A binder for this site must cover exposed hydrophobic side chains while accommodating the charged ones around them. The target is the ribonuclease P protein component from an unclassified Candidatus Omnitrophota bacterium, and its largely helical site mixes phenylalanine, isoleucine and leucine with lysine, arginine and glutamate. Burying a hydrophobic group is usually favorable, whereas burying a charge is costly unless a partner replaces the lost water. The binder is a nanobody. Every structure and binding effect here is computed rather than measured.

Target sequence: MHSHSFSRKESLKKNSSIKAVLDNGICHKSKSINVYILKNPRANINKAAFICKKALHQKKSVLRNRVRRILKEAYRQTKFILPAGYDIVIVGTKITQDTLSKEIEREILNVFKKIAFSDIKK

Starting nanobody sequence: QWQLVESGGGLVQAGGSLRLSCTASGFTLSDYVSGWYRQTAGNEREWVAFIFKSGITLYADSVKGRFTISRDNAKNTVYLQMNSLKPEDTAVYYCATLIDPDRGEFSWGQGTPVTVSS

Residues are numbered sequentially along each chain, without an antibody numbering scheme. Each variant is made from the best design so far and compared with it.

Val33Gln alters a CDR1 residue of the binder that rests against the target's Phe80. Predicted affinity falls steeply, and the change is dropped. The variant has no reliable bound pose, but a plausible reason is that a long side chain ending in an amide fits poorly where compact valine meets the aromatic ring.

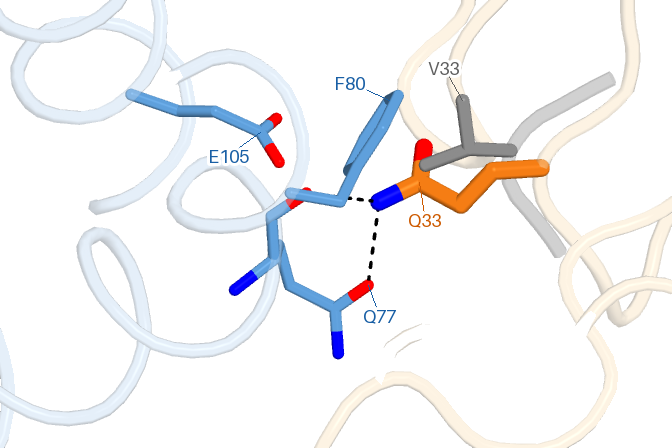
Val33Gln is shown with the old side chain in gray, the new one in orange, and target residues Gln77, Phe80 and Glu105 in blue. These views use one predicted model apiece and draw its polar contacts as dashes; the text counts only contacts that most of the models share.

In CDR3, Asp102Gln replaces an aspartate that lies against target Arg76, forms a salt bridge with it, and makes a backbone hydrogen bond to target Lys79. This variant is predicted to bind far more weakly, so aspartate stays. The complex can no longer be modelled with confidence. Glutamine can form hydrogen bonds but carries no charge, which makes the loss of the salt bridge a likely cost.

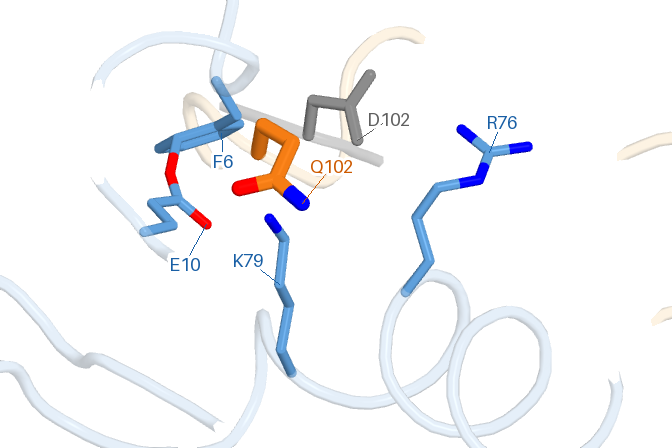
Asp102Gln is laid onto the earlier design's pose, beside target Arg76 and Lys79.

Gly104Ser adds a side chain at a CDR3 position with no lasting contact to the target. Computed binding goes up, and the variant becomes the best design so far. The new serine touches target Phe80. It probably helps by covering more of the ring, and it may also restrain the loop, since serine allows fewer backbone conformations than glycine.

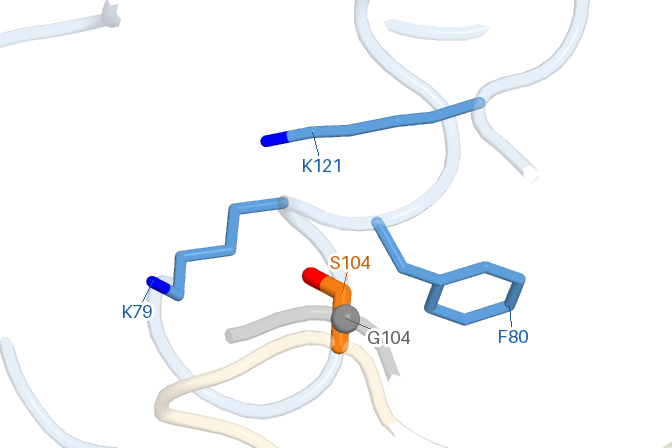
Gly104Ser appears with target Lys79, Phe80 and Lys121.

With Ser104 in place, Asp102Tyr exchanges the binder's partner for target Arg76 for an aromatic residue. The change is expected to reduce affinity greatly and is not kept. No dependable pose emerges. Tyrosine can stack against arginine in other settings, but here its bulky, neutral ring is apparently no substitute for a small carboxylate.

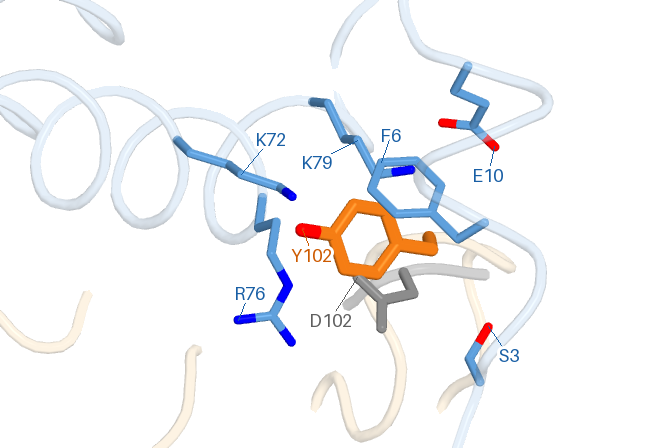
Asp102Tyr is superimposed on the earlier pose, near target Phe6, Glu10, Arg76 and Lys79.

Asp102Glu lengthens the same salt-bridging side chain by one methylene group while retaining its charge. Computed binding goes down sharply, and the binder keeps Asp102. The bound arrangement is again uncertain. Taken with the glutamine and tyrosine variants, this suggests that charge alone is insufficient: aspartate's short reach may let it pair with target Arg76 while the backbone stays close to target Lys79.

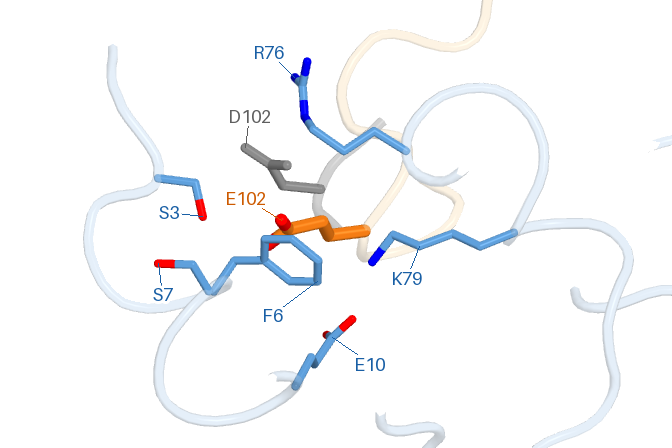
Asp102Glu is overlaid on the earlier pose, with target Phe6, Glu10, Arg76 and Lys79.

Arg103Gly removes a CDR3 side chain that only grazes target Ser5. Predicted affinity falls by a wide margin, so arginine remains. The variant cannot be placed reliably on the target. So faint a contact hardly explains the loss, and the cause may instead be glycine loosening the loop next to binder Asp102.

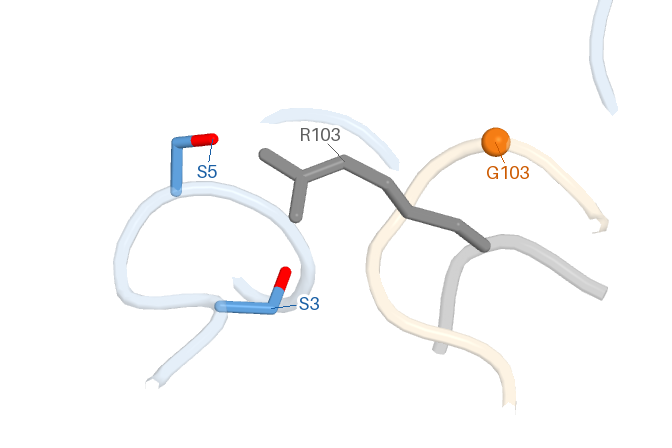
Arg103Gly is placed on the earlier pose, next to target Ser3 and Ser5.

Arg103Ser puts a small polar residue in place of that arginine, with its glancing contact to target Ser5. The variant is predicted to bind more weakly and is set aside, although the loss is smaller than with glycine. Serine makes no persistent contact with the target. Both results would fit a role for arginine in supporting the loop's shape, which serine may preserve better than glycine does.

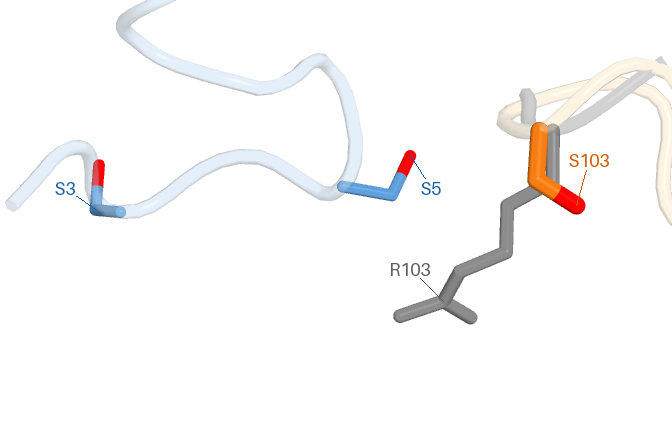
Arg103Ser is drawn with target Ser3 and Ser5.

Phe52Tyr adds a hydroxyl to a CDR2 ring nestled among target Thr78, Phe80, Glu105 and Leu109. A large reduction in affinity is expected, and phenylalanine is retained. Without a trustworthy pose, the reason must be inferred from the original setting. A ring so closely surrounded may have no room for an extra oxygen, or no well-placed partner for it.

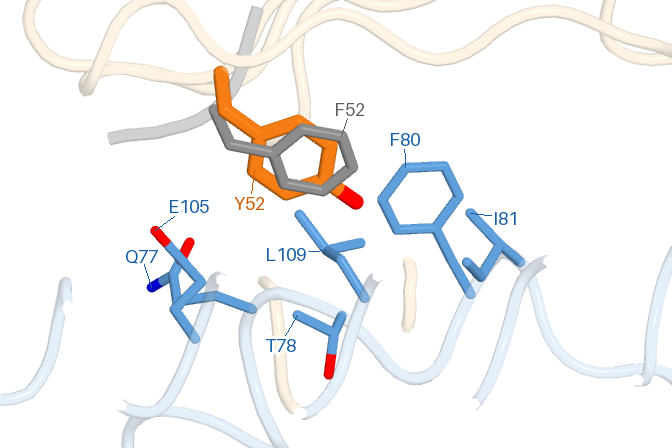
Phe52Tyr is shown among target Thr78, Phe80, Glu105 and Leu109.

Nearby in CDR2, Ser54Asp changes a serine that touches target Lys102 and hydrogen-bonds to target Glu105. Computed binding goes down heavily, leaving the best design so far unchanged. No convincing complex is obtained. Although the lysine could attract an aspartate, a carboxylate cannot donate a hydrogen bond as serine does, and it would probably repel Glu105.

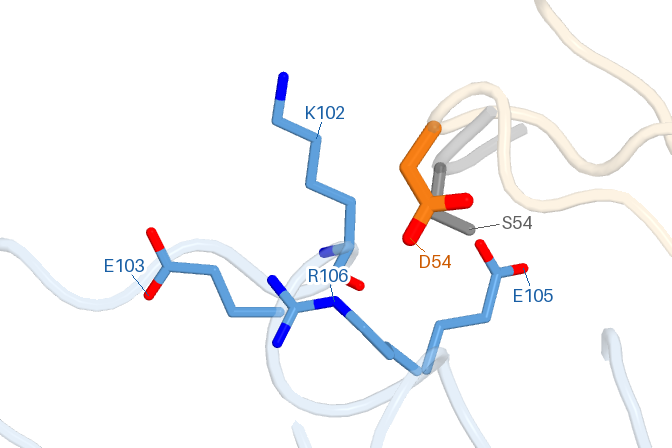
Ser54Asp is laid over the earlier pose, beside target Lys102, Glu105 and Arg106.

Leu98Tyr introduces an aromatic ring where a CDR3 leucine sits against target Phe80. The variant is predicted to bind much more weakly, and leucine stays. Its position on the target is unresolved. Two aromatic rings can pack well together, but several binder residues already surround Phe80, and the larger, more rigid tyrosine may crowd them.

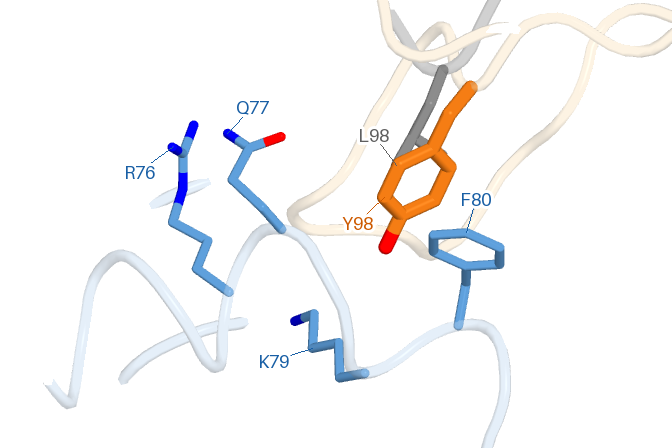
Leu98Tyr is shown with target Arg76, Gln77, Lys79 and Phe80.

Ile56Asn swaps a hydrophobic CDR2 side chain, which leans on target Arg106 and Leu109, for a polar one of similar size. Predicted affinity rises, and Asn56 is carried forward with Ser104. The asparagine lies against target Lys102 and hydrogen-bonds both to that residue's backbone and to target Glu105.

Its neighbors gain contacts too. Binder Thr57 and Tyr59 form backbone hydrogen bonds to target Arg106 and Lys113, respectively, and binder Leu58 now reaches target Leu109. The change seems to let this whole stretch settle against the helix, adding polar contacts while Leu109 stays covered.

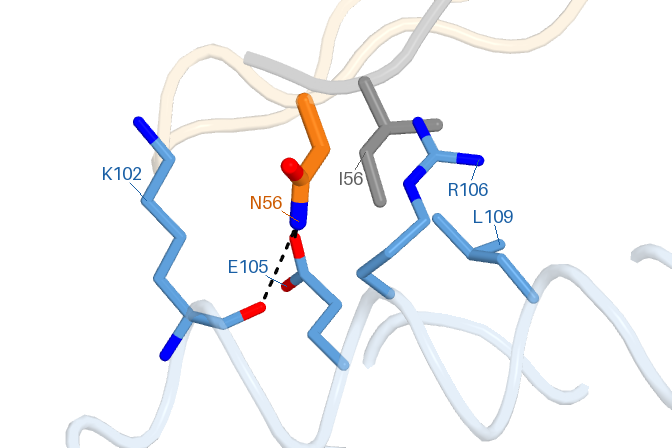
Ile56Asn appears with target Lys102, Glu105, Arg106 and Leu109.

Val33Thr replaces one methyl group with a hydroxyl on the CDR1 valine beside target Phe80. The change is expected to enhance affinity, and it joins Asn56 and Ser104 in the best design so far. Threonine still touches Phe80, and binder Phe50 gains a contact with target Ile81. Unlike glutamine, threonine preserves valine's short, branched shape, so this position appears to accept polarity if the side chain stays compact. The gain may come from the adjusted packing nearby.

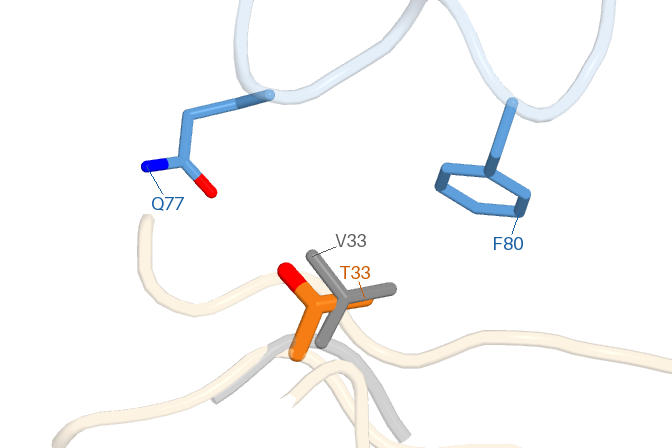
Val33Thr is drawn beside target Gln77 and Phe80.

Phe106Met trades a CDR3 ring that contacts target Phe80 for a flexible, sulfur-containing chain. Computed binding is essentially unchanged, and phenylalanine is kept. Methionine meets Phe80 as well, suggesting that hydrophobic coverage matters more here than aromaticity.

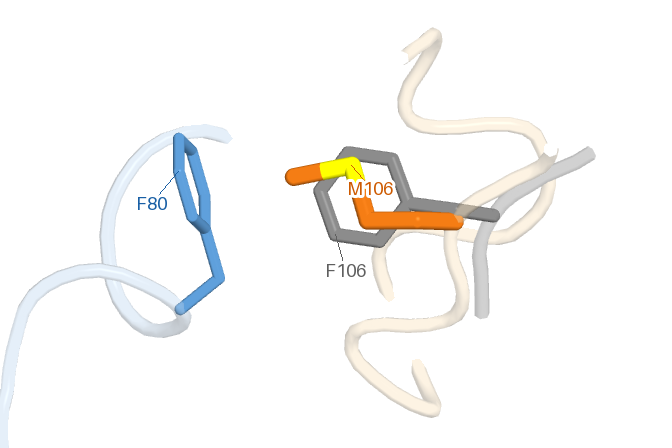
Phe106Met is shown next to target Phe80.

Ser54Ala removes the hydroxyl from the serine that adjoins target Lys102 and hydrogen-bonds to target Glu105. Predicted affinity falls sharply, so serine remains. The modelled pose is unreliable. Alanine adds neither bulk nor charge, which points to the missing hydrogen bond as a cost shared with the aspartate variant.

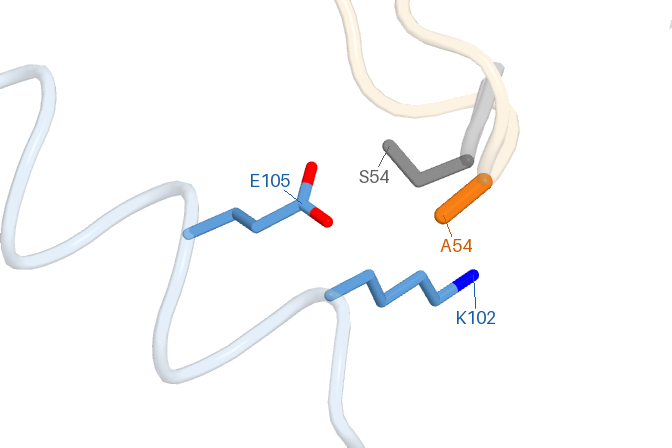
Ser54Ala appears with target Lys102 and Glu105.

Ser104Asp places a negative charge where the CDR3 serine touches target Phe80. Predicted affinity holds about level, and Ser104 stays. Aspartate maintains the Phe80 contact and forms a salt bridge with target Lys79, while binder Pro101 gains a backbone hydrogen bond to that lysine. These extra contacts bring no clear benefit, perhaps because the cost of stripping water from the charges offsets them.

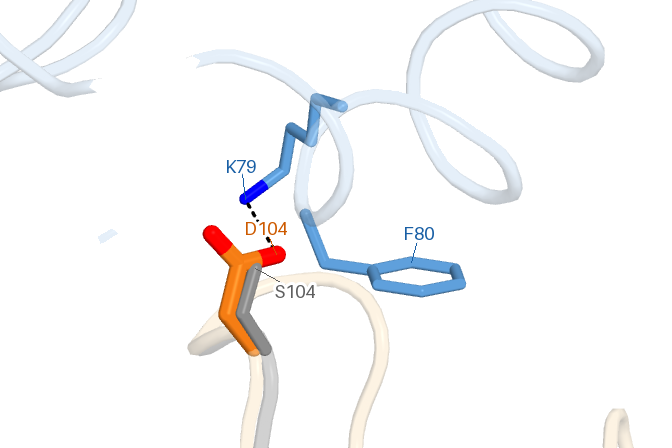
Ser104Asp is drawn with target Lys79 and Phe80.

Pro101Tyr changes a CDR3 proline that rests on target Arg76 and Gln77. Computed binding goes down, and the change is discarded. Tyrosine touches the same two residues, but binder Asp102 loses its close packing against Arg76. Proline's constrained backbone may help to position that neighboring aspartate.

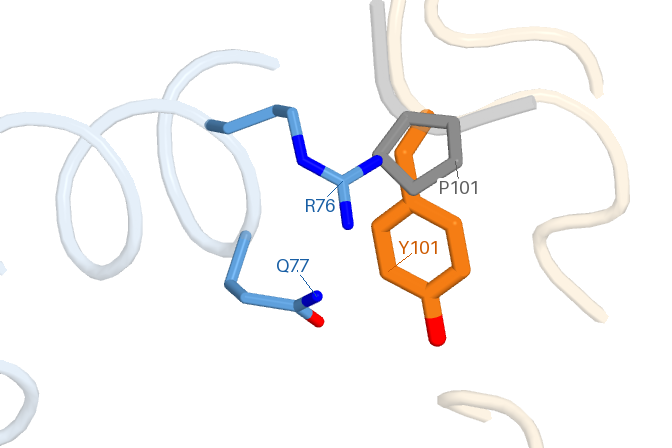
Pro101Tyr is shown beside target Arg76 and Gln77.

Pro101Trp substitutes a still larger ring system for the proline lying against target Arg76 and Gln77. This variant is predicted to bind far more weakly, so proline is retained. No credible bound structure results. Like tyrosine, tryptophan gives up the backbone constraint, and its greater bulk probably disturbs the loop further.

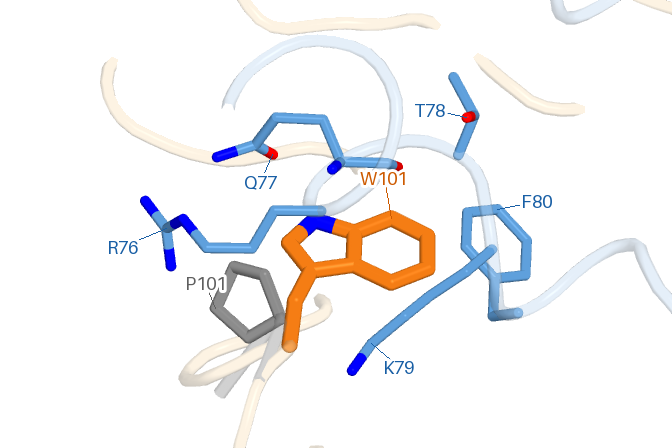
Pro101Trp is overlaid on the earlier pose, with target Arg76, Gln77, Lys79 and Phe80.

Leu58Tyr enlarges a CDR2 side chain in contact with target Ile81, Leu109 and Lys113. The change is expected to reduce affinity greatly and is not adopted. Tyrosine keeps those partners, but binder Phe50 loses its contact with target Ile81, and binder Asn56 no longer rests against target Lys102. The larger ring may wedge the surfaces apart at its neighbors' expense.

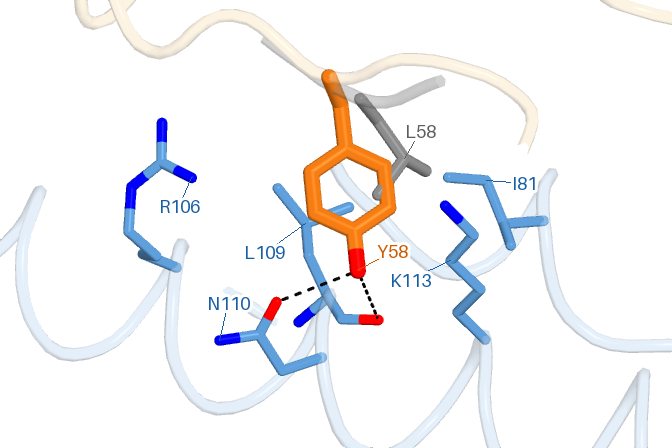
Leu58Tyr appears among target Ile81, Leu109 and Lys113.

The best design overall is Val33Thr + Ile56Asn + Gly104Ser. It is predicted to bind far more tightly than the starting nanobody, and its interface is modelled with confidence.

Final nanobody sequence: QWQLVESGGGLVQAGGSLRLSCTASGFTLSDYTSGWYRQTAGNEREWVAFIFKSGNTLYADSVKGRFTISRDNAKNTVYLQMNSLKPEDTAVYYCATLIDPDRSEFSWGQGTPVTVSS

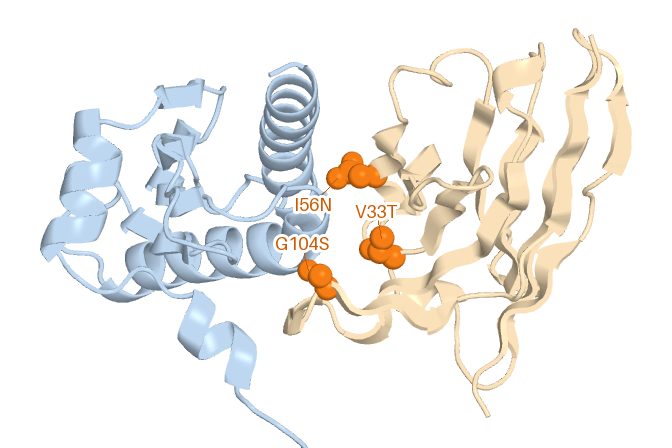
The final complex is shown with the target in pale blue, the binder in pale orange, and the side chains of binder Thr33, Asn56 and Ser104 as orange spheres.

The predictions favor a binder that closely surrounds target Phe80, using Thr33, Phe50, Phe52, Leu98, Ser104 and Phe106. Position 33 suits a short, branched residue, 52 a phenylalanine, and 98 a leucine. There is more freedom at 104, where serine and aspartate fare alike, and at 106, where methionine can stand in for phenylalanine. Beside this cluster, binder Leu58 suits the surface formed by target Ile81, Leu109 and Lys113.

Around that core, the predictions favor short polar side chains: binder Ser54 and Asn56 to hydrogen-bond with target Glu105, and binder Asp102 to pair with target Arg76, flanked by Pro101 and Arg103, which probably support the loop. They argue against tyrosine at binder positions 52, 58 and 98, glutamine at 33, large rings at 101, and glycine or serine at 103. Removing the hydroxyl at 54, or lengthening Asp102 even with its charge intact, is also expected to cost much of the affinity.